# Tuning a minibinder against a DinB family protein

The target was a DinB family protein from Flavobacteriaceae.

Target sequence: MDYLFTILIQNRKLLYAILRKTRTEDLFVIPDGFRNHLYWNIAHVVVTQQLITYGLSDLPLKVPPDWVKRYAKGTVPDNEAVPDSEITQLEELLLATIEQTREDFRNGIFKTYKAYTTSTGVRLGSLEEALAFNVYHEGLHLGAVLALKKAINA

Starting binder sequence: MAELSPEQEALYRKMKAFLKTPKGASPRAAVLFLYGVDVEDEEGLRAYFKEHGEEDYRRWERAYIEQ

All structures and effects on binding described here came from computation, not experiment.

## Trial 1: Ser26→Met/Tyr64→Leu

Binder Ser26, in helix 2, lay against target Pro60 and hydrogen-bonded to the backbone of Leu61. Binder Tyr64, in helix 3, covered target Asp58, Leu59 and Pro60, with hydrogen bonds to the Asp58 and Leu59 backbone.

Ser26→Met/Tyr64→Leu was predicted to destabilize the complex severely, and the binder could not be placed reliably. Both substitutions removed a hydroxyl beside the same target loop, which probably cost hydrogen bonds, but their effects could not be separated.

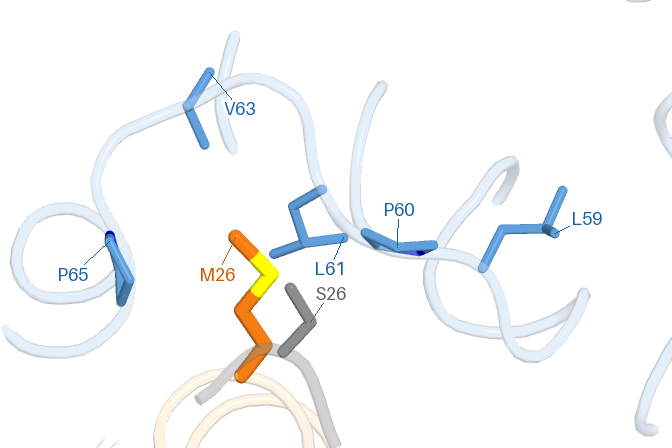
Ser26→Met near target Pro60 and Leu61, with the old side chain gray, the new one orange and target residues blue. Dashes in these pictures mark polar contacts in a single prediction; the text goes by what most predictions agree on, which may be fewer bonds.

## Trial 2: Phe33→Trp/Asp56→Ser

In binder helix 2, Phe33 contacted target Leu51, Ile52, Lys73 and Tyr116, while Asp56 in helix 3 formed a salt bridge with target Lys114.

Predicted binding was greatly reduced by Phe33→Trp/Asp56→Ser, and no dependable arrangement emerged. The larger indole may have crowded its site, serine may have left the lysine without a partner, or both.

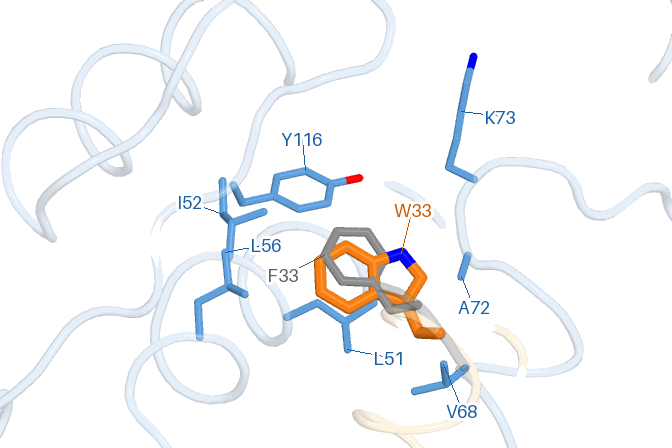
Phe33→Trp among target Leu51, Ile52, Lys73 and Tyr116.

## Trial 3: Pro27→Ala/Gly44→Ala

Neither binder Pro27 in helix 2 nor Gly44 in helix 3 touched the target consistently.

With both changed to alanine, the modelled interaction got stronger, and this variant replaced the starting design as the parent. The alanines made no regular contacts either. Elsewhere, binder Phe33 reached target Leu56 and binder Tyr35 hydrogen-bonded to target Lys114, while binder Tyr64 lost its bond to the target Asp58 backbone. Alanine generally suits helices better than proline or glycine, so the gain may have come from the binder's own fold, through either substitution or both.

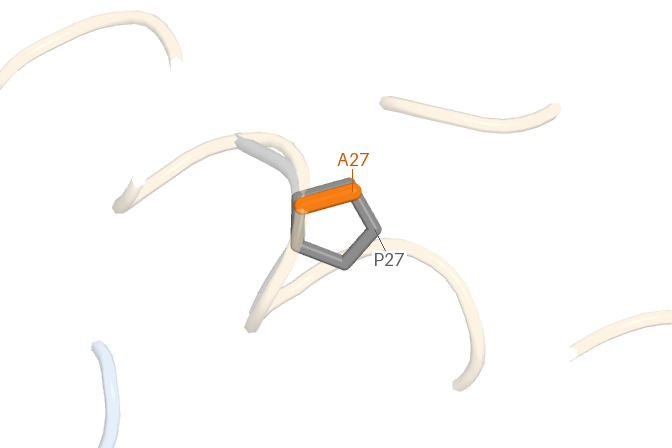
Pro27→Ala, with no target residue near enough to be drawn.

## Trial 4: Pro22→Glu

Pro22, also in binder helix 2, had no persistent partner on the target.

Glutamate here was predicted to be deleterious. It likewise stayed clear of the target, but the binder settled into a different pose. Direct contacts did not explain the result; perhaps this proline helped shape the start of the helix.

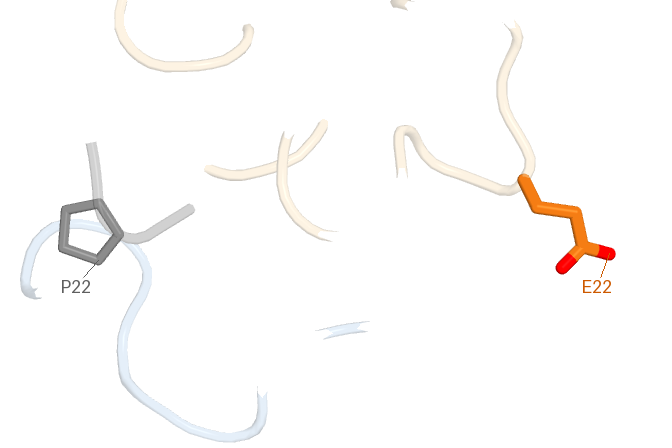
Pro22→Glu, with the old binder laid onto the new pose and no target residue close enough to show.

## Trial 5: Phe33→Tyr

The parent's Phe33 sat among target Leu51, Ile52, Leu56, Lys73 and Tyr116. Tyrosine added only a hydroxyl to the ring.

The modelled interface deteriorated. Tyr33 kept target Leu51, Lys73 and Tyr116 and gained Ala72, but lost Ile52 and Leu56, suggesting that the polar tip steered the ring away from those aliphatic side chains. Among other shifts, binder Asp56 came close to the like-charged target Asp58.

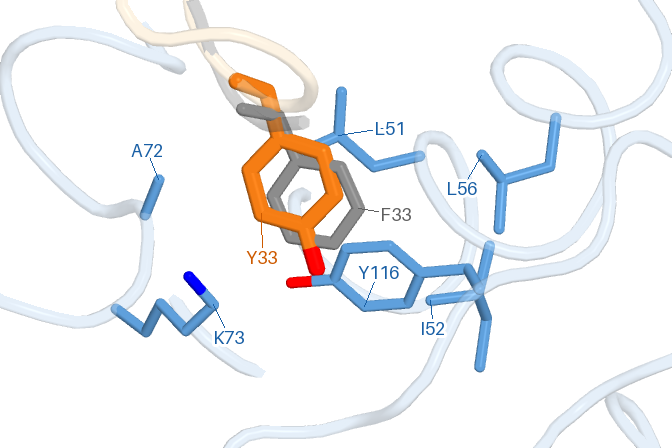
Phe33→Tyr beside target Leu51, Ile52, Leu56, Ala72, Lys73 and Tyr116.

## Trial 6: Ser26→Pro

Binder Ser26 still touched target Pro60 and hydrogen-bonded to the Leu61 backbone.

Proline in its place made the modelled interaction far weaker, leaving the binding mode unresolved. Like the methionine in trial 1, proline has no side-chain hydroxyl, so both results fit a need for a small hydrogen-bonding residue. Its ring may also have strained the binder's backbone.

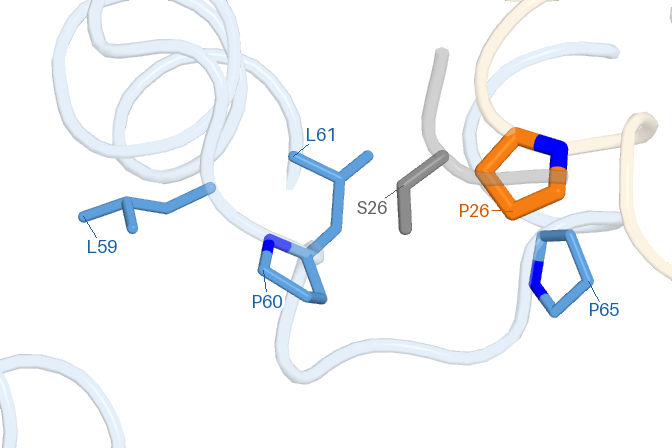
Ser26→Pro next to target Leu59, Pro60, Leu61 and Pro65.

## Trial 7: Leu32→Ala

Leu32, in binder helix 2, rested against target Lys69.

Trimming it to alanine was predicted to destabilize the complex. Ala32 no longer reached the target consistently, and the hydrogen bond from binder Tyr35 to target Lys114 also disappeared. Lysine has a long hydrocarbon stem beneath its charge, which leucine probably covered and a methyl group could not.

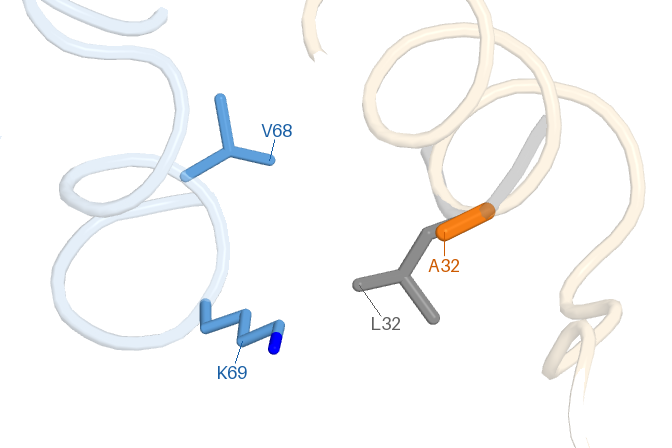
Leu32→Ala opposite target Val68 and Lys69.

## Trial 8: Pro22→Glu/Arg62→Lys

This trial paired Pro22→Glu with the charge-preserving Arg62→Lys in binder helix 3. Neither original residue had a lasting target contact.

Predicted binding was reduced. Neither new side chain engaged the target, and the pose changed, as in trial 4. Glu22 could have accounted for this alone, and Lys62 did not rescue it.

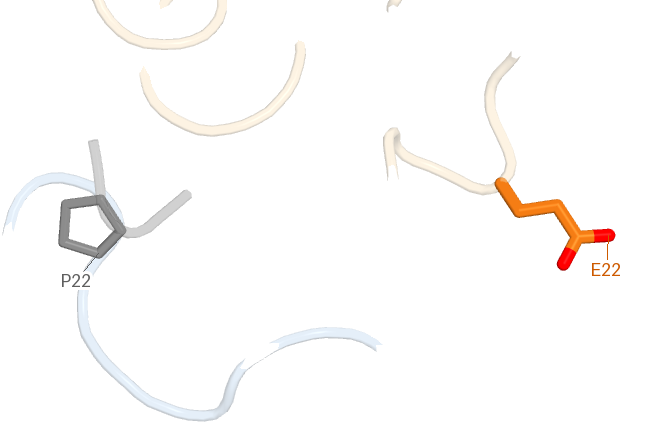
Pro22→Glu, with the old binder superimposed on the new pose and no target residue within drawing range.

## Trial 9: Leu11→Ile/Asp38→Glu

Binder Leu11, in helix 1, made no regular target contact. Asp38, in a binder loop, had formed a salt bridge with target Lys69 in the starting design but only grazed it in the parent.

Leu11→Ile/Asp38→Glu was predicted to be strongly deleterious, and there was no trustworthy complex whose contacts could explain why. A β-branched isoleucine might have disturbed helix 1, or the longer glutamate might have unsettled the loop.

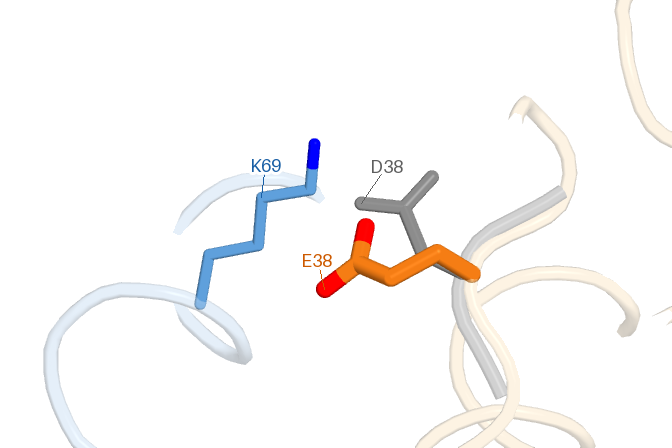
Asp38→Glu near target Lys69, with the variant laid onto the parent's pose.

## Trial 10: Asp56→Tyr

In the parent, Asp56 of helix 3 paired its charge with target Lys114.

The modelled interface deteriorated sharply with tyrosine there, and the binder's position became uncertain. A neutral aromatic side chain cannot make that salt bridge. Serine in trial 2 had removed the same charge, so the carboxylate probably mattered, although tyrosine's bulk may have contributed.

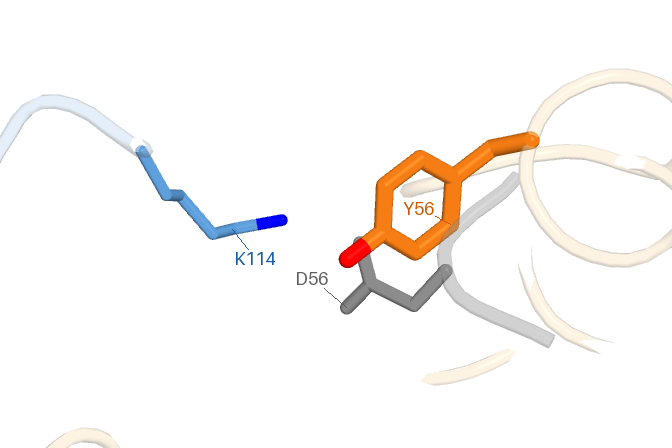
Asp56→Tyr near target Lys114, with the variant superimposed on the parent's pose.

## Trial 11: Leu32→Asp

Aspartate put a negative charge where binder Leu32 had leaned on target Lys69.

The modelled interaction got weaker, even though Asp32 did form a salt bridge with that lysine. Binder Phe33 lost target Ile52 and Leu56, and binder Tyr35 lost its hydrogen bond to target Lys114. Together with trial 7, this suggested that nonpolar bulk was worth more here than a charge pair, which must compete with water.

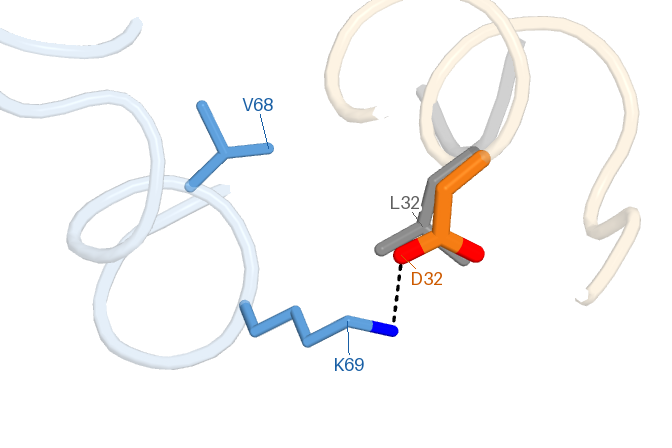
Leu32→Asp facing target Val68 and Lys69.

## Trial 12: Tyr64→Trp

The parent's Tyr64 lay along target Asp58, Leu59 and Pro60 and hydrogen-bonded to the Leu59 backbone.

Tryptophan was predicted to destabilize the complex greatly, with no well-defined pose remaining. It kept an aromatic surface but, like leucine in trial 1, lacked the phenolic hydroxyl. The target loop seemed to favor tyrosine's particular shape and hydrogen-bonding geometry.

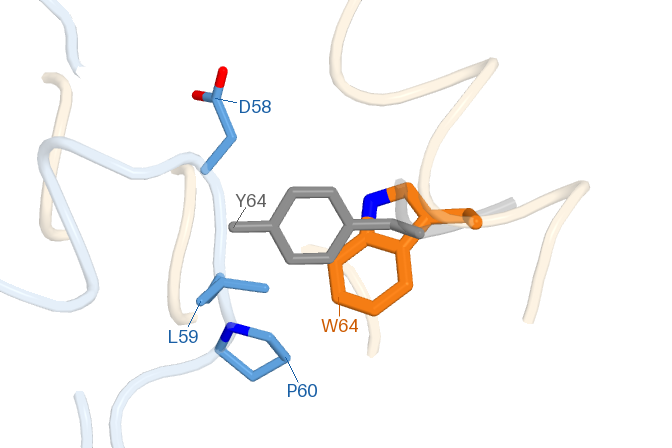
Tyr64→Trp alongside target Asp58, Leu59 and Pro60.

## Trial 13: Ala29→Glu

Ala29, in binder helix 2, pressed against target Val68.

With glutamate there, predicted binding was drastically reduced and the binder found no convincing placement. A long, charged side chain was probably hard to accommodate where a methyl group had met a nonpolar surface.

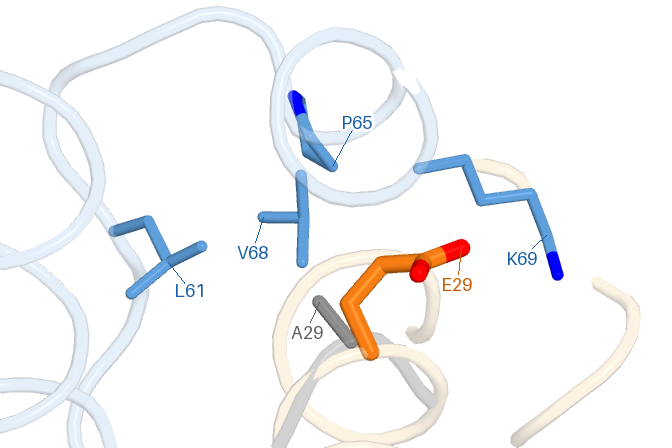
Ala29→Glu near target Leu61, Pro65, Val68 and Lys69.

## Trial 14: Ala30→Val

Binder Ala30, in helix 2, sat over Gly55 in a target helix.

Valine was predicted to be highly beneficial, and this variant became the parent. Val30 still contacted target Gly55. Glycine has no side chain and can leave a hollow on a helix surface, which valine's extra methyl groups plausibly filled. Binder Phe33 lost target Leu56, and binder Ser26 added a contact with target Leu61. That addition had also appeared in trials 5, 7 and 11, so it was unlikely to explain the gain alone.

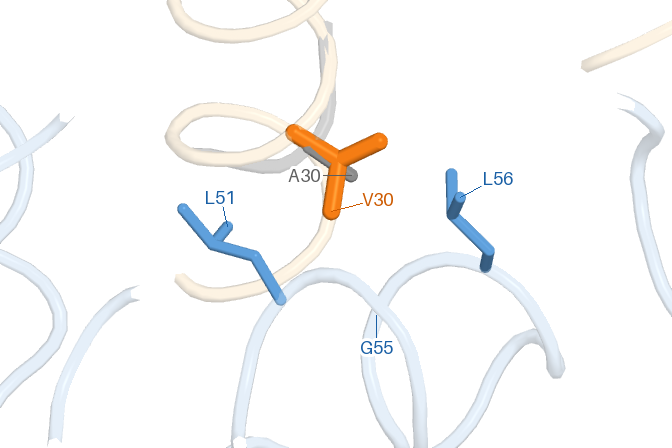
Ala30→Val beside target Leu51, Gly55 and Leu56.

## Trial 15: Ala25→Thr/Ala63→Ile

In the new parent, Ala25 of helix 2 touched target Pro65, and Ala63 of helix 3 only brushed target Asp58.

The modelled interface deteriorated with Ala25→Thr/Ala63→Ile. Thr25 kept target Pro65 and Ile63 met target Asp58 more fully. Binder Tyr64 regained its bond to the Asp58 backbone, while binder Ser26 lost its added contact with target Leu61. These shifts gave no clear explanation, though either β-branched residue may have fitted its helix poorly.

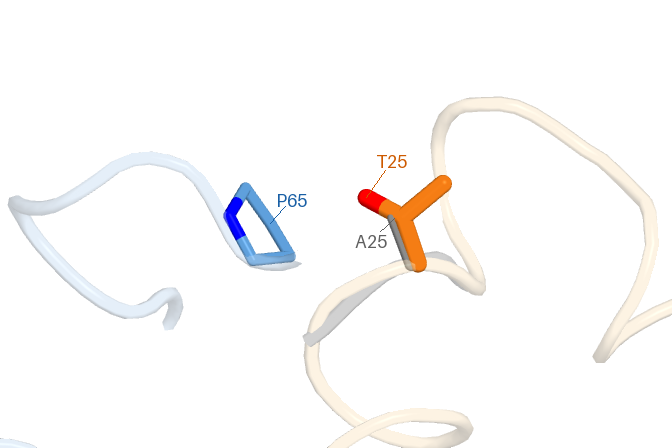
Ala25→Thr against target Pro65.

## Trial 16: Phe33→Arg/Ala63→Leu

The parent's Phe33 contacted target Leu51 and Tyr116, and its Ala63 lay just within reach of target Asp58.

Phe33→Arg/Ala63→Leu made the modelled interaction much weaker, and no reliable complex was obtained. Putting a charge into the ring's largely hydrophobic site was a plausible cause, but Leu63 was never tested alone.

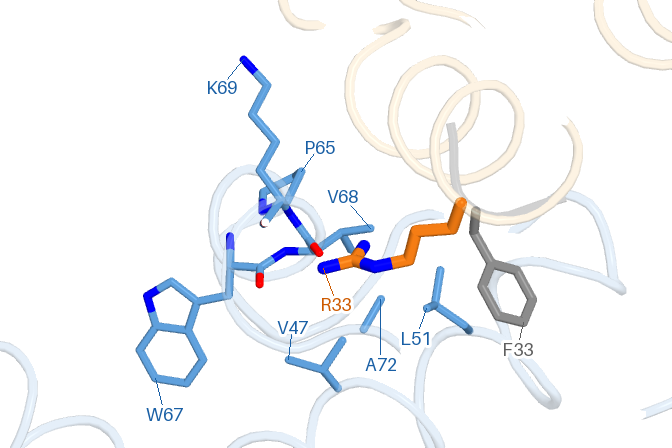
Phe33→Arg near target Leu51, Trp67, Val68 and Ala72, with the variant laid onto the parent's pose.

## The best design and what the predictions favored

The best design came from trial 14 and carried Pro27→Ala/Ala30→Val/Gly44→Ala. Its predicted binding was greatly improved over the start, and its interface was modelled with confidence.

Final binder sequence: MAELSPEQEALYRKMKAFLKTPKGASARAVVLFLYGVDVEDEEALRAYFKEHGEEDYRRWERAYIEQ

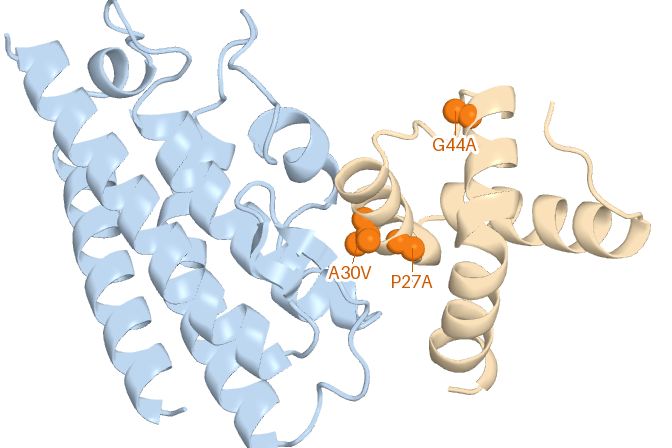
The final complex, with the target pale blue, the binder pale orange and side chains that differ from the start as orange spheres.

The predictions favored a closely fitted, mostly nonpolar face on binder helix 2. That meant small residues at 25 and 29 against target Pro65 and Val68, valine at 30 over Gly55, leucine at 32 along Lys69, and phenylalanine at 33 against Leu51 and Tyr116. Binder Leu34, never varied, covered target Leu56, Lys114 and Tyr116.

Around that face, they favored binder Ser26 for its hydrogen bond to the target Leu61 backbone and binder Asp56 for its salt bridge with target Lys114. Binder Arg59, also untested, paired with target Asp58. Binder Tyr64 appeared worth keeping, although it was not among the final design's consistent contacts. Away from the interface, alanines at binder positions 27 and 44 were favored as a pair, as was proline over glutamate at 22.

On the binder, the predictions argued against acidic residues at 29 or 32, larger or more polar replacements for Phe33, and loss of the Ser26 hydroxyl or Asp56 charge.